A nanobody against an archaeal Roadblock/LC7 protein

A glutamate on a surface loop was the most distinctive residue of this site, held by the first hypervariable loop (CDR1) of a nanobody through both packing and hydrogen bonds. It belonged to the target, a Roadblock/LC7 domain-containing protein from a Nitrosopumilaceae archaeon. All structures were computed, and the effect of each change was inferred from the modelled interface rather than measured.

Target sequence: MLSLLPAQITETLDKECAKWLKRSNVIFIRVLNPLGRPVSGGFKDKAPKMSKEREKTLFSQLRLDSTMRKEFNEYLGELDYTIAKRKKMTVISVPITDYLVVVAVKNEENAKKLAEKLIIKFGKIFA

Starting nanobody: QVQLVESGGGLVQPGRSLRLSCAASGYISNYNKVAWYRQAPGKQRELVASILRKDITGYADSVKGRFTISRDNGKNTVYLQMNSLKPEDTAVYYCNVGSRRYWGQGTQVTVSS

This is the structural model for those sequences.
Amino acid sequence: MLSLLPAQITETLDKECAKWLKRSNVIFIRVLNPLGRPVSGGFKDKAPKMSKEREKTLFSQLRLDSTMRKEFNEYLGELDYTIAKRKKMTVISVPITDYLVVVAVKNEENAKKLAEKLIIKFGKIFA
Amino acid sequence: QVQLVESGGGLVQPGRSLRLSCAASGYISNYNKVAWYRQAPGKQRELVASILRKDITGYADSVKGRFTISRDNGKNTVYLQMNSLKPEDTAVYYCNVGSRRYWGQGTQVTVSS
């Protein structure tokens, strides 16, 4: 199932993602549709290269993980965000509507504050 | 499962106010987004106002400054305060919880002289 966003929304997402990519410690930002396909964002120019097949796998897995967590919404409430600290980077995932915003940053960023900023910026776009 | 029941609609003259209420059967604080939508005859359903997470509000340009969305978690209720009503606000208003997941059956608002 392909997500079809209005062109104005897509343009606004692209502008916001571009601002995030200008931050010195951001490695990538992606906005993923319900199928895990990117509809906005990208990698910083000097980010470690990953084959397109590996990128697709990574984002599909992040999408699936977010979707699987919805099973317990009635007991635990909806997920605010997840933070995965890895040796090379921190990956922050923020579900907003049926989309998933994913940002990877080098550590030393306050991941909680960054997730909250993502919620505000992308939340207003989908509001 | 969340069931939503809207109330507070009616027929009012232009310039008057109405307050819509949406009573929920489940805890609305468990969901990231609550919203009001409306649908006028012959038009697509449109977002009117929303609260994302705790307090991130959004409004359609046509209602900014006149409408206020709020919620009372203790009463498990979402509100829409509609001031300075105009004929173009005439529509069925729908409460929504969970980013388009749960919907009420709607309440009619008619603004006519």

In the starting complex, binder residues N30, Y31 and N32 gathered around that glutamate, E78, while the backbone of binder Q1 hydrogen-bonded to target E74. In CDR2, R53 formed a salt bridge with target D80, and L52 and I56 lay against the target helix bearing I119, I120, G123 and K124. S99 in CDR3 rested on target T97. Each design was compared with the reference, the best design up to that point, beginning with this one.

1. G98P on the binder sent predicted binding down relative to the reference. G98, in CDR3, had only grazed target E78, and with proline there the complex could not be modelled with confidence. So small a contact hardly explained the loss. Proline restricts the backbone and removes an amide hydrogen, so the loop may have needed a shape, or a clearance, that glycine allowed. Glycine was kept.

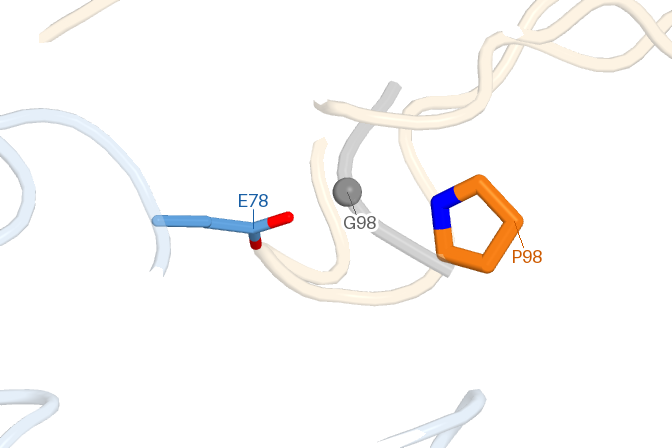
G98P near target E78, with the variant laid onto the earlier pose and the old residue in gray, the new one in orange and the target in blue. Dashes in these pictures mark polar contacts in a single prediction; the discussion ignores those that don't recur across predictions.

2. The predicted binding call for I56G was a loss. In CDR2, I56 had lain across I119, I120 and K124 of the target helix, whereas the glycine variant found no dependable placement. Removing the side chain probably uncovered a hydrophobic patch, and may also have loosened the loop. The starting design remained the reference.

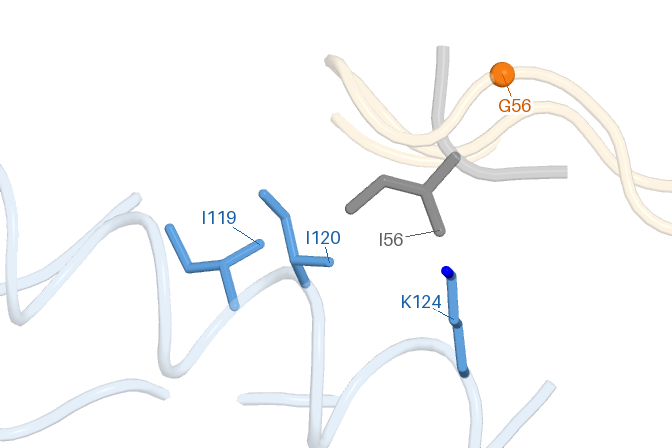
I56G beside target residues I119, I120 and K124.

3. The K54F mutant was classed as strongly affinity-enhancing in the prediction. K54, also in CDR2, had made no lasting contact with the target, but phenylalanine settled against E116, I119 and I120 on the helix. Its neighbours gave a little ground, as binder R53 ceased to pack against target D80 and binder I56 against target I119. Covering the exposed isoleucines with an aromatic ring appeared to be worth much more than those contacts. This design became the reference.

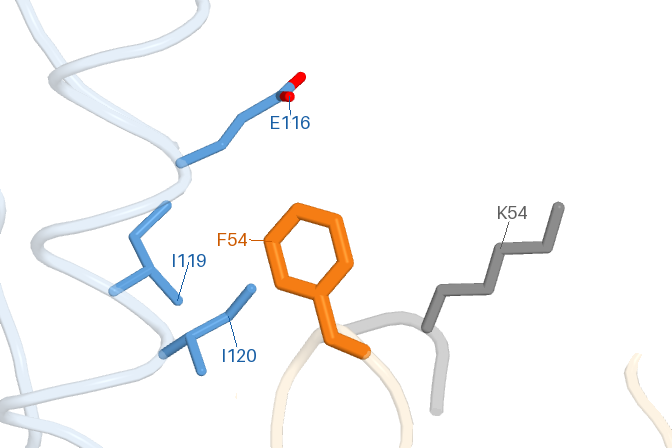
K54F with E116, I119 and I120 of the target.

4. With Y31E on the binder, computed binding was far down against the reference. The CDR1 tyrosine had leaned on target E78. The glutamate instead formed a salt bridge with target K70, close to the like charge of target D98, and the whole pose shifted. Binder Y27 now met target E74, and binder K33 and L52 reached target F126, but N30 lost its hold on target G77 and E78, and Q1 its hydrogen bond to E74. The new ion pair seemed poor compensation for unseating CDR1 from an acidic surface, and the change was dropped.

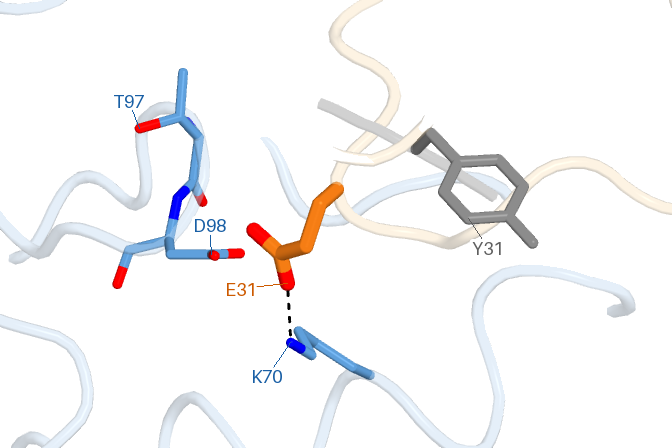
Y31E among target K70, T97 and D98, with the old binder laid onto the new pose.

5. For Y31F, the predicted binding call was essentially no change. Phenylalanine lay against target E78 just as tyrosine had. Because the two differ only by a hydroxyl, the comparison suggested that the ring made the useful contact and the hydroxyl added little. The reference kept its tyrosine.

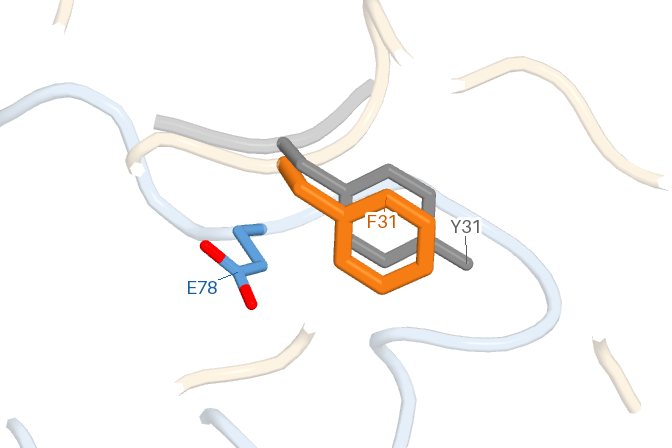
Y31F next to target E78.

6. Y31W was predicted to be affinity-reducing. Tryptophan preserved the contact with target E78, but the backbone hydrogen bond from binder Q1 to target E74 disappeared. An aromatic ring was therefore not sufficient in itself. The larger indole may have fitted only at the price of a small displacement nearby, and it was not adopted.

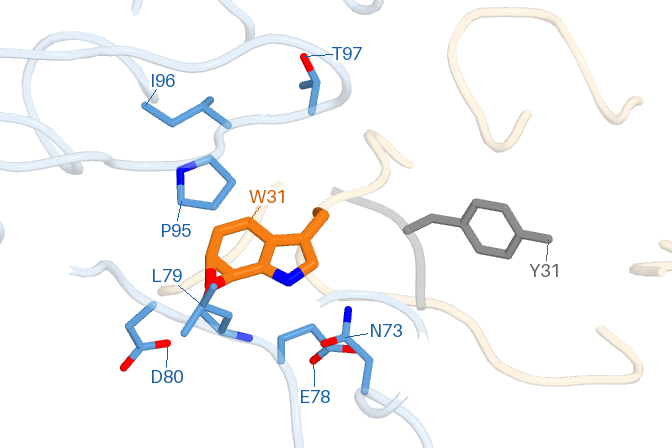
Y31W amid target N73, E78, L79, D80, P95, I96 and T97, with the old binder laid onto the new pose.

7. S99K on the binder took modelled binding far below that of the reference. In the reference, this CDR3 serine hydrogen-bonded to target D98. Lysine packed against the same aspartate and formed a salt bridge with it, but also came near the positive charge of target K70, and binder Q1 lost its bond to target E74. Repulsion and the longer side chain plausibly outweighed the ion pair. Like Y31E, this change had placed a charge beside target neighbours of both signs, and it too was discarded.

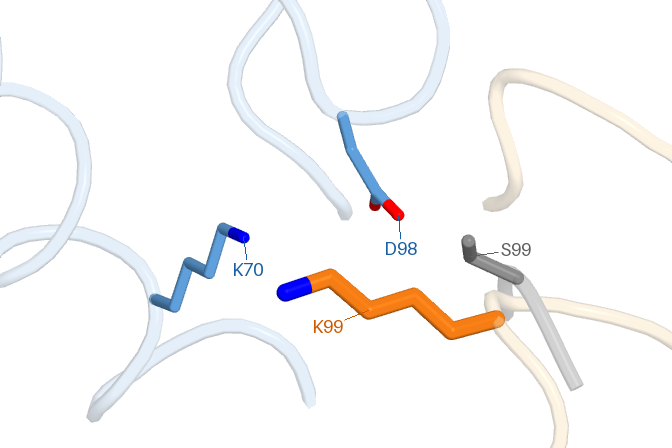
S99K with target residues K70 and D98.

8. The computed binding call for S99T was a gain. Threonine gave up the serine's hydrogen bond to target D98 and rested on T97 instead, while in CDR2 binder L52 added a contact with target A127. The extra methyl group probably offered compact packing without the length or charge of lysine, although the benefit could have come partly from the contact gained at L52. S99T joined K54F in the reference.

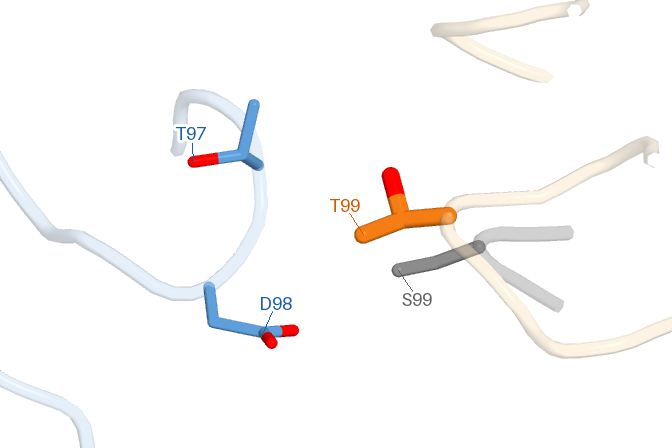
S99T alongside T97 and D98 of the target.

9. The prediction classed L52N as strongly affinity-reducing. L52 had covered target G123 and A127, small residues at and just beyond the end of the helix, and the asparagine variant could not be placed reliably. Asparagine is close to leucine in size, so polarity was the likelier cause: an amide gives up bound water on burial, and neither glycine nor alanine has a side chain that can replace it. Leucine stayed.

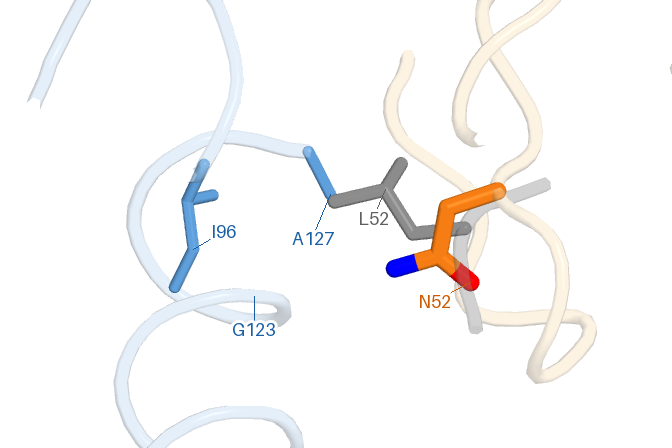
L52N near target I96, G123 and A127.

10. S50Y on the binder brought predicted binding sharply down. S50, in CDR2, had only brushed target A127, and with tyrosine no convincing arrangement of the complex emerged. A light contact need not mean that there is space to fill. The ring may have collided with the target or crowded the binder's own residues, and serine was retained.

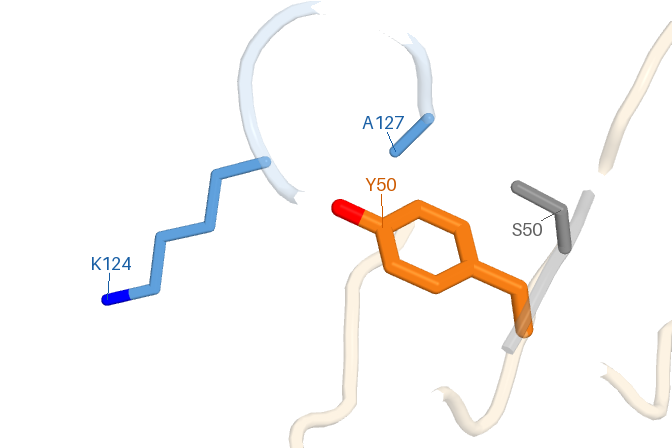
S50Y beside target K124 and A127.

11. For K33R, the binding call was a predicted gain. Lysine at this CDR1 position had made only glancing contact with target E78 and T97, and arginine did the same, so the contacts did not explain the improvement. The broader guanidinium group might have suited the acidic surroundings, but no new salt bridge appeared to support that idea. The reference now carried K33R+K54F+S99T.

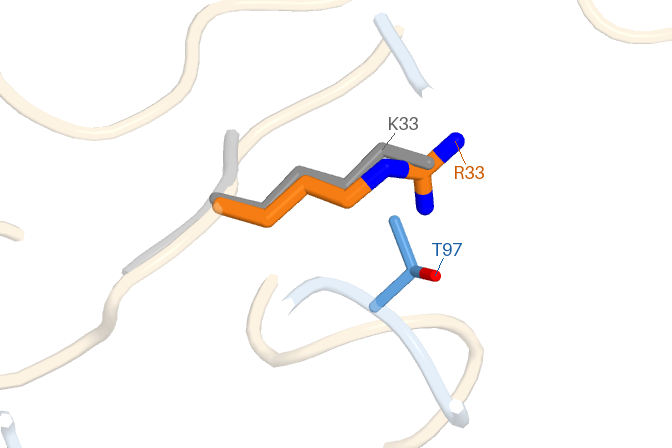
K33R next to target T97.

12. L52N, made again on the updated reference, was classed as strongly reducing predicted affinity. Leucine had still been seated on target G123 and A127, and asparagine once more left the pose uncertain. Arginine at binder position 33 had apparently done nothing to relieve the need for a nonpolar side chain here, and the reference stood.

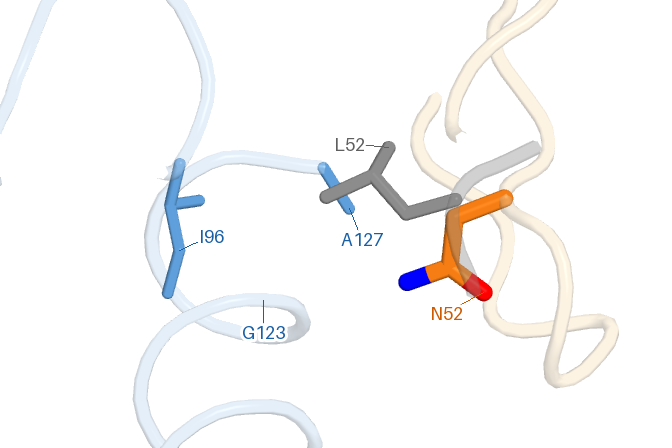
L52N with I96, G123 and A127 of the target.

13. With Y31N on the binder, expected binding fell far below the reference. The ring that had rested on target E78 was gone, and no trustworthy pose remained. Taken with the earlier changes at this position, the result pointed to a preference for a single six-membered ring, since phenylalanine served, tryptophan did less well, and the two smaller polar residues did much worse. Tyrosine was kept.

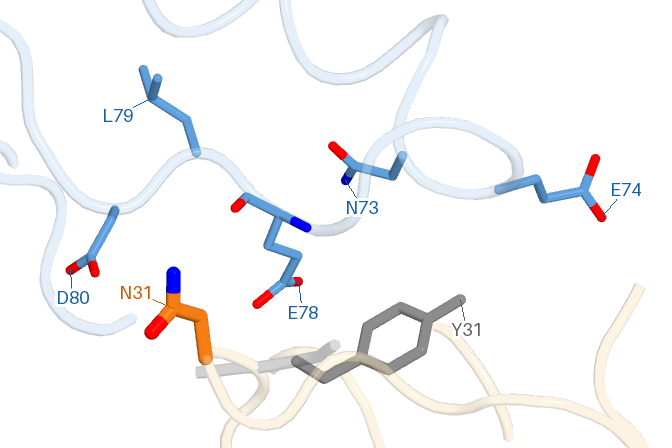
Y31N near target N73, E74, E78, L79 and D80, with the variant laid onto the earlier pose.

14. The modelled binding call for N30F was no appreciable change. Like the CDR1 asparagine, phenylalanine lay against target G77 and kept the main-chain hydrogen bond with E78. Binder Y102 gained a hydrogen bond to target E74, without evident benefit. Position 30 seemed to work chiefly through its backbone, which would explain its tolerance of so different a side chain. The reference retained N30.

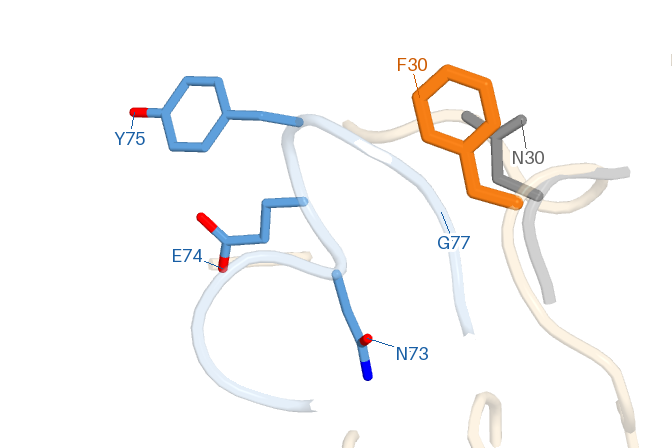
N30F among target residues N73, E74, Y75 and G77.

15. The G58E mutant was predicted to be strongly affinity-reducing. G58, in CDR2, had just skirted target A127, and the glutamate variant had no well-defined position on the target. The change put both bulk and charge beside a small nonpolar residue, and this design alone could not separate their effects. It was not carried forward.

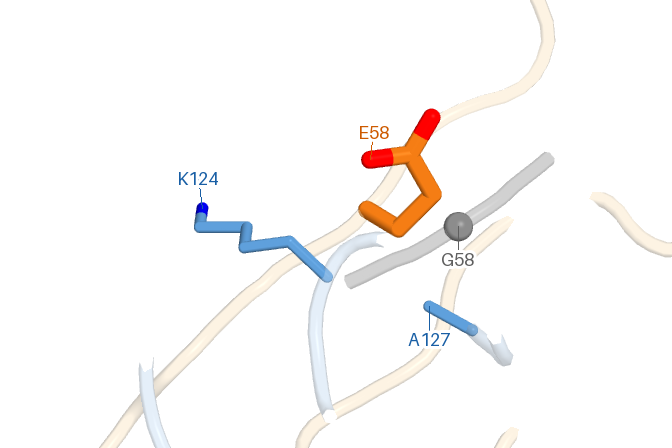
G58E near K124 and A127 of the target.

16. G58I on the binder left computed binding far down from the reference. Isoleucine turned the glycine's marginal contact with target A127 into real packing, but binder I56 lost its contact with target G123. Since a charged and a hydrophobic replacement had both fared badly, the likely requirement was glycine's small size or its backbone freedom. The added bulk may have propped CDR2 away from the helix, and G58 stayed.

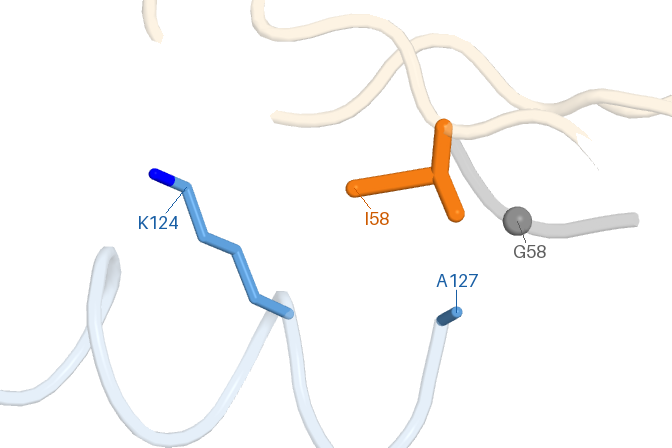
G58I alongside target K124 and A127.

17. The predicted binding call for G98R was a large loss. Arginine engaged target E78 no more closely than the CDR3 glycine had, despite its complementary charge. Meanwhile binder T99 came off target T97, and binder Q1 lost its hydrogen bond to target E74. Together with G98P, this suggested that glycine served by letting the loop and its neighbours sit properly. The reference was unchanged.

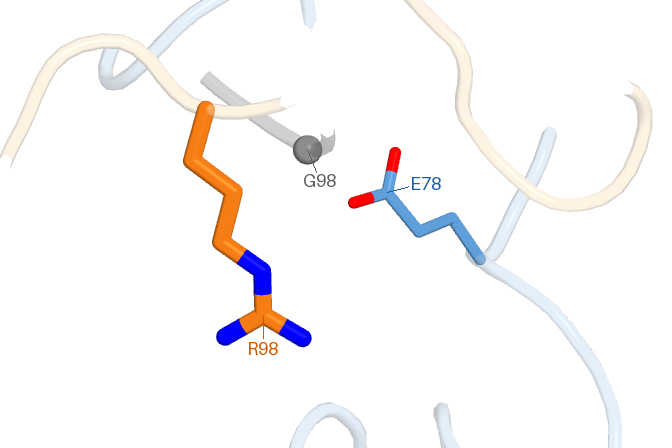
G98R beside target E78.

The best design overall was the eleventh, K33R+K54F+S99T. It was predicted to bind far better than the starting nanobody, and its interface was modelled with confidence.

Final nanobody: QVQLVESGGGLVQPGRSLRLSCAASGYISNYNRVAWYRQAPGKQRELVASILRFDITGYADSVKGRFTISRDNGKNTVYLQMNSLKPEDTAVYYCNVGTRRYWGQGTQVTVSS

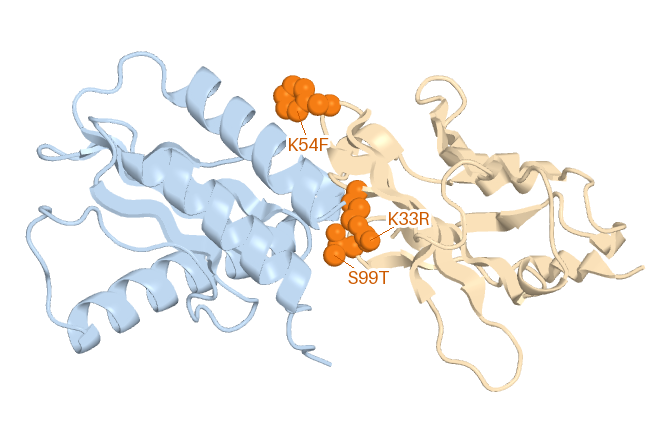
The whole final complex, with the target in pale blue, the binder in pale orange and the side chains changed by K33R+K54F+S99T as orange spheres.

The predictions favored a binder that covered the target helix with nonpolar CDR2 side chains. An aromatic ring at binder position 54, over target E116, I119 and I120, gave the largest gain. It was supported by isoleucine at 56, against target I120, G123 and K124, and by leucine at 52, against target G123 and A127.

At the acidic loop, they favored keeping the hydrogen bonds of binder N30 and N32 to target E78 and L79, with tyrosine or phenylalanine at binder position 31 and arginine at 33. Position 30 accepted phenylalanine as readily as asparagine. In CDR3, a compact, neutral threonine at 99 suited target T97. The final model also had salt bridges from binder R53 to target D80 and from binder R100 to target D98, and the backbone bond from binder Q1 to target E74, although none of these binder positions was varied.

The predictions disfavored a polar residue at binder position 52, removal of the side chain at 56, loss or enlargement of the ring at 31, a bulky residue at 50, and replacement of the glycines at 58 and 98. They also went against the charges introduced at 31 and 99, beside target K70 and D98, where each new salt bridge came with a like-charge neighbour and the loss of existing contact elsewhere.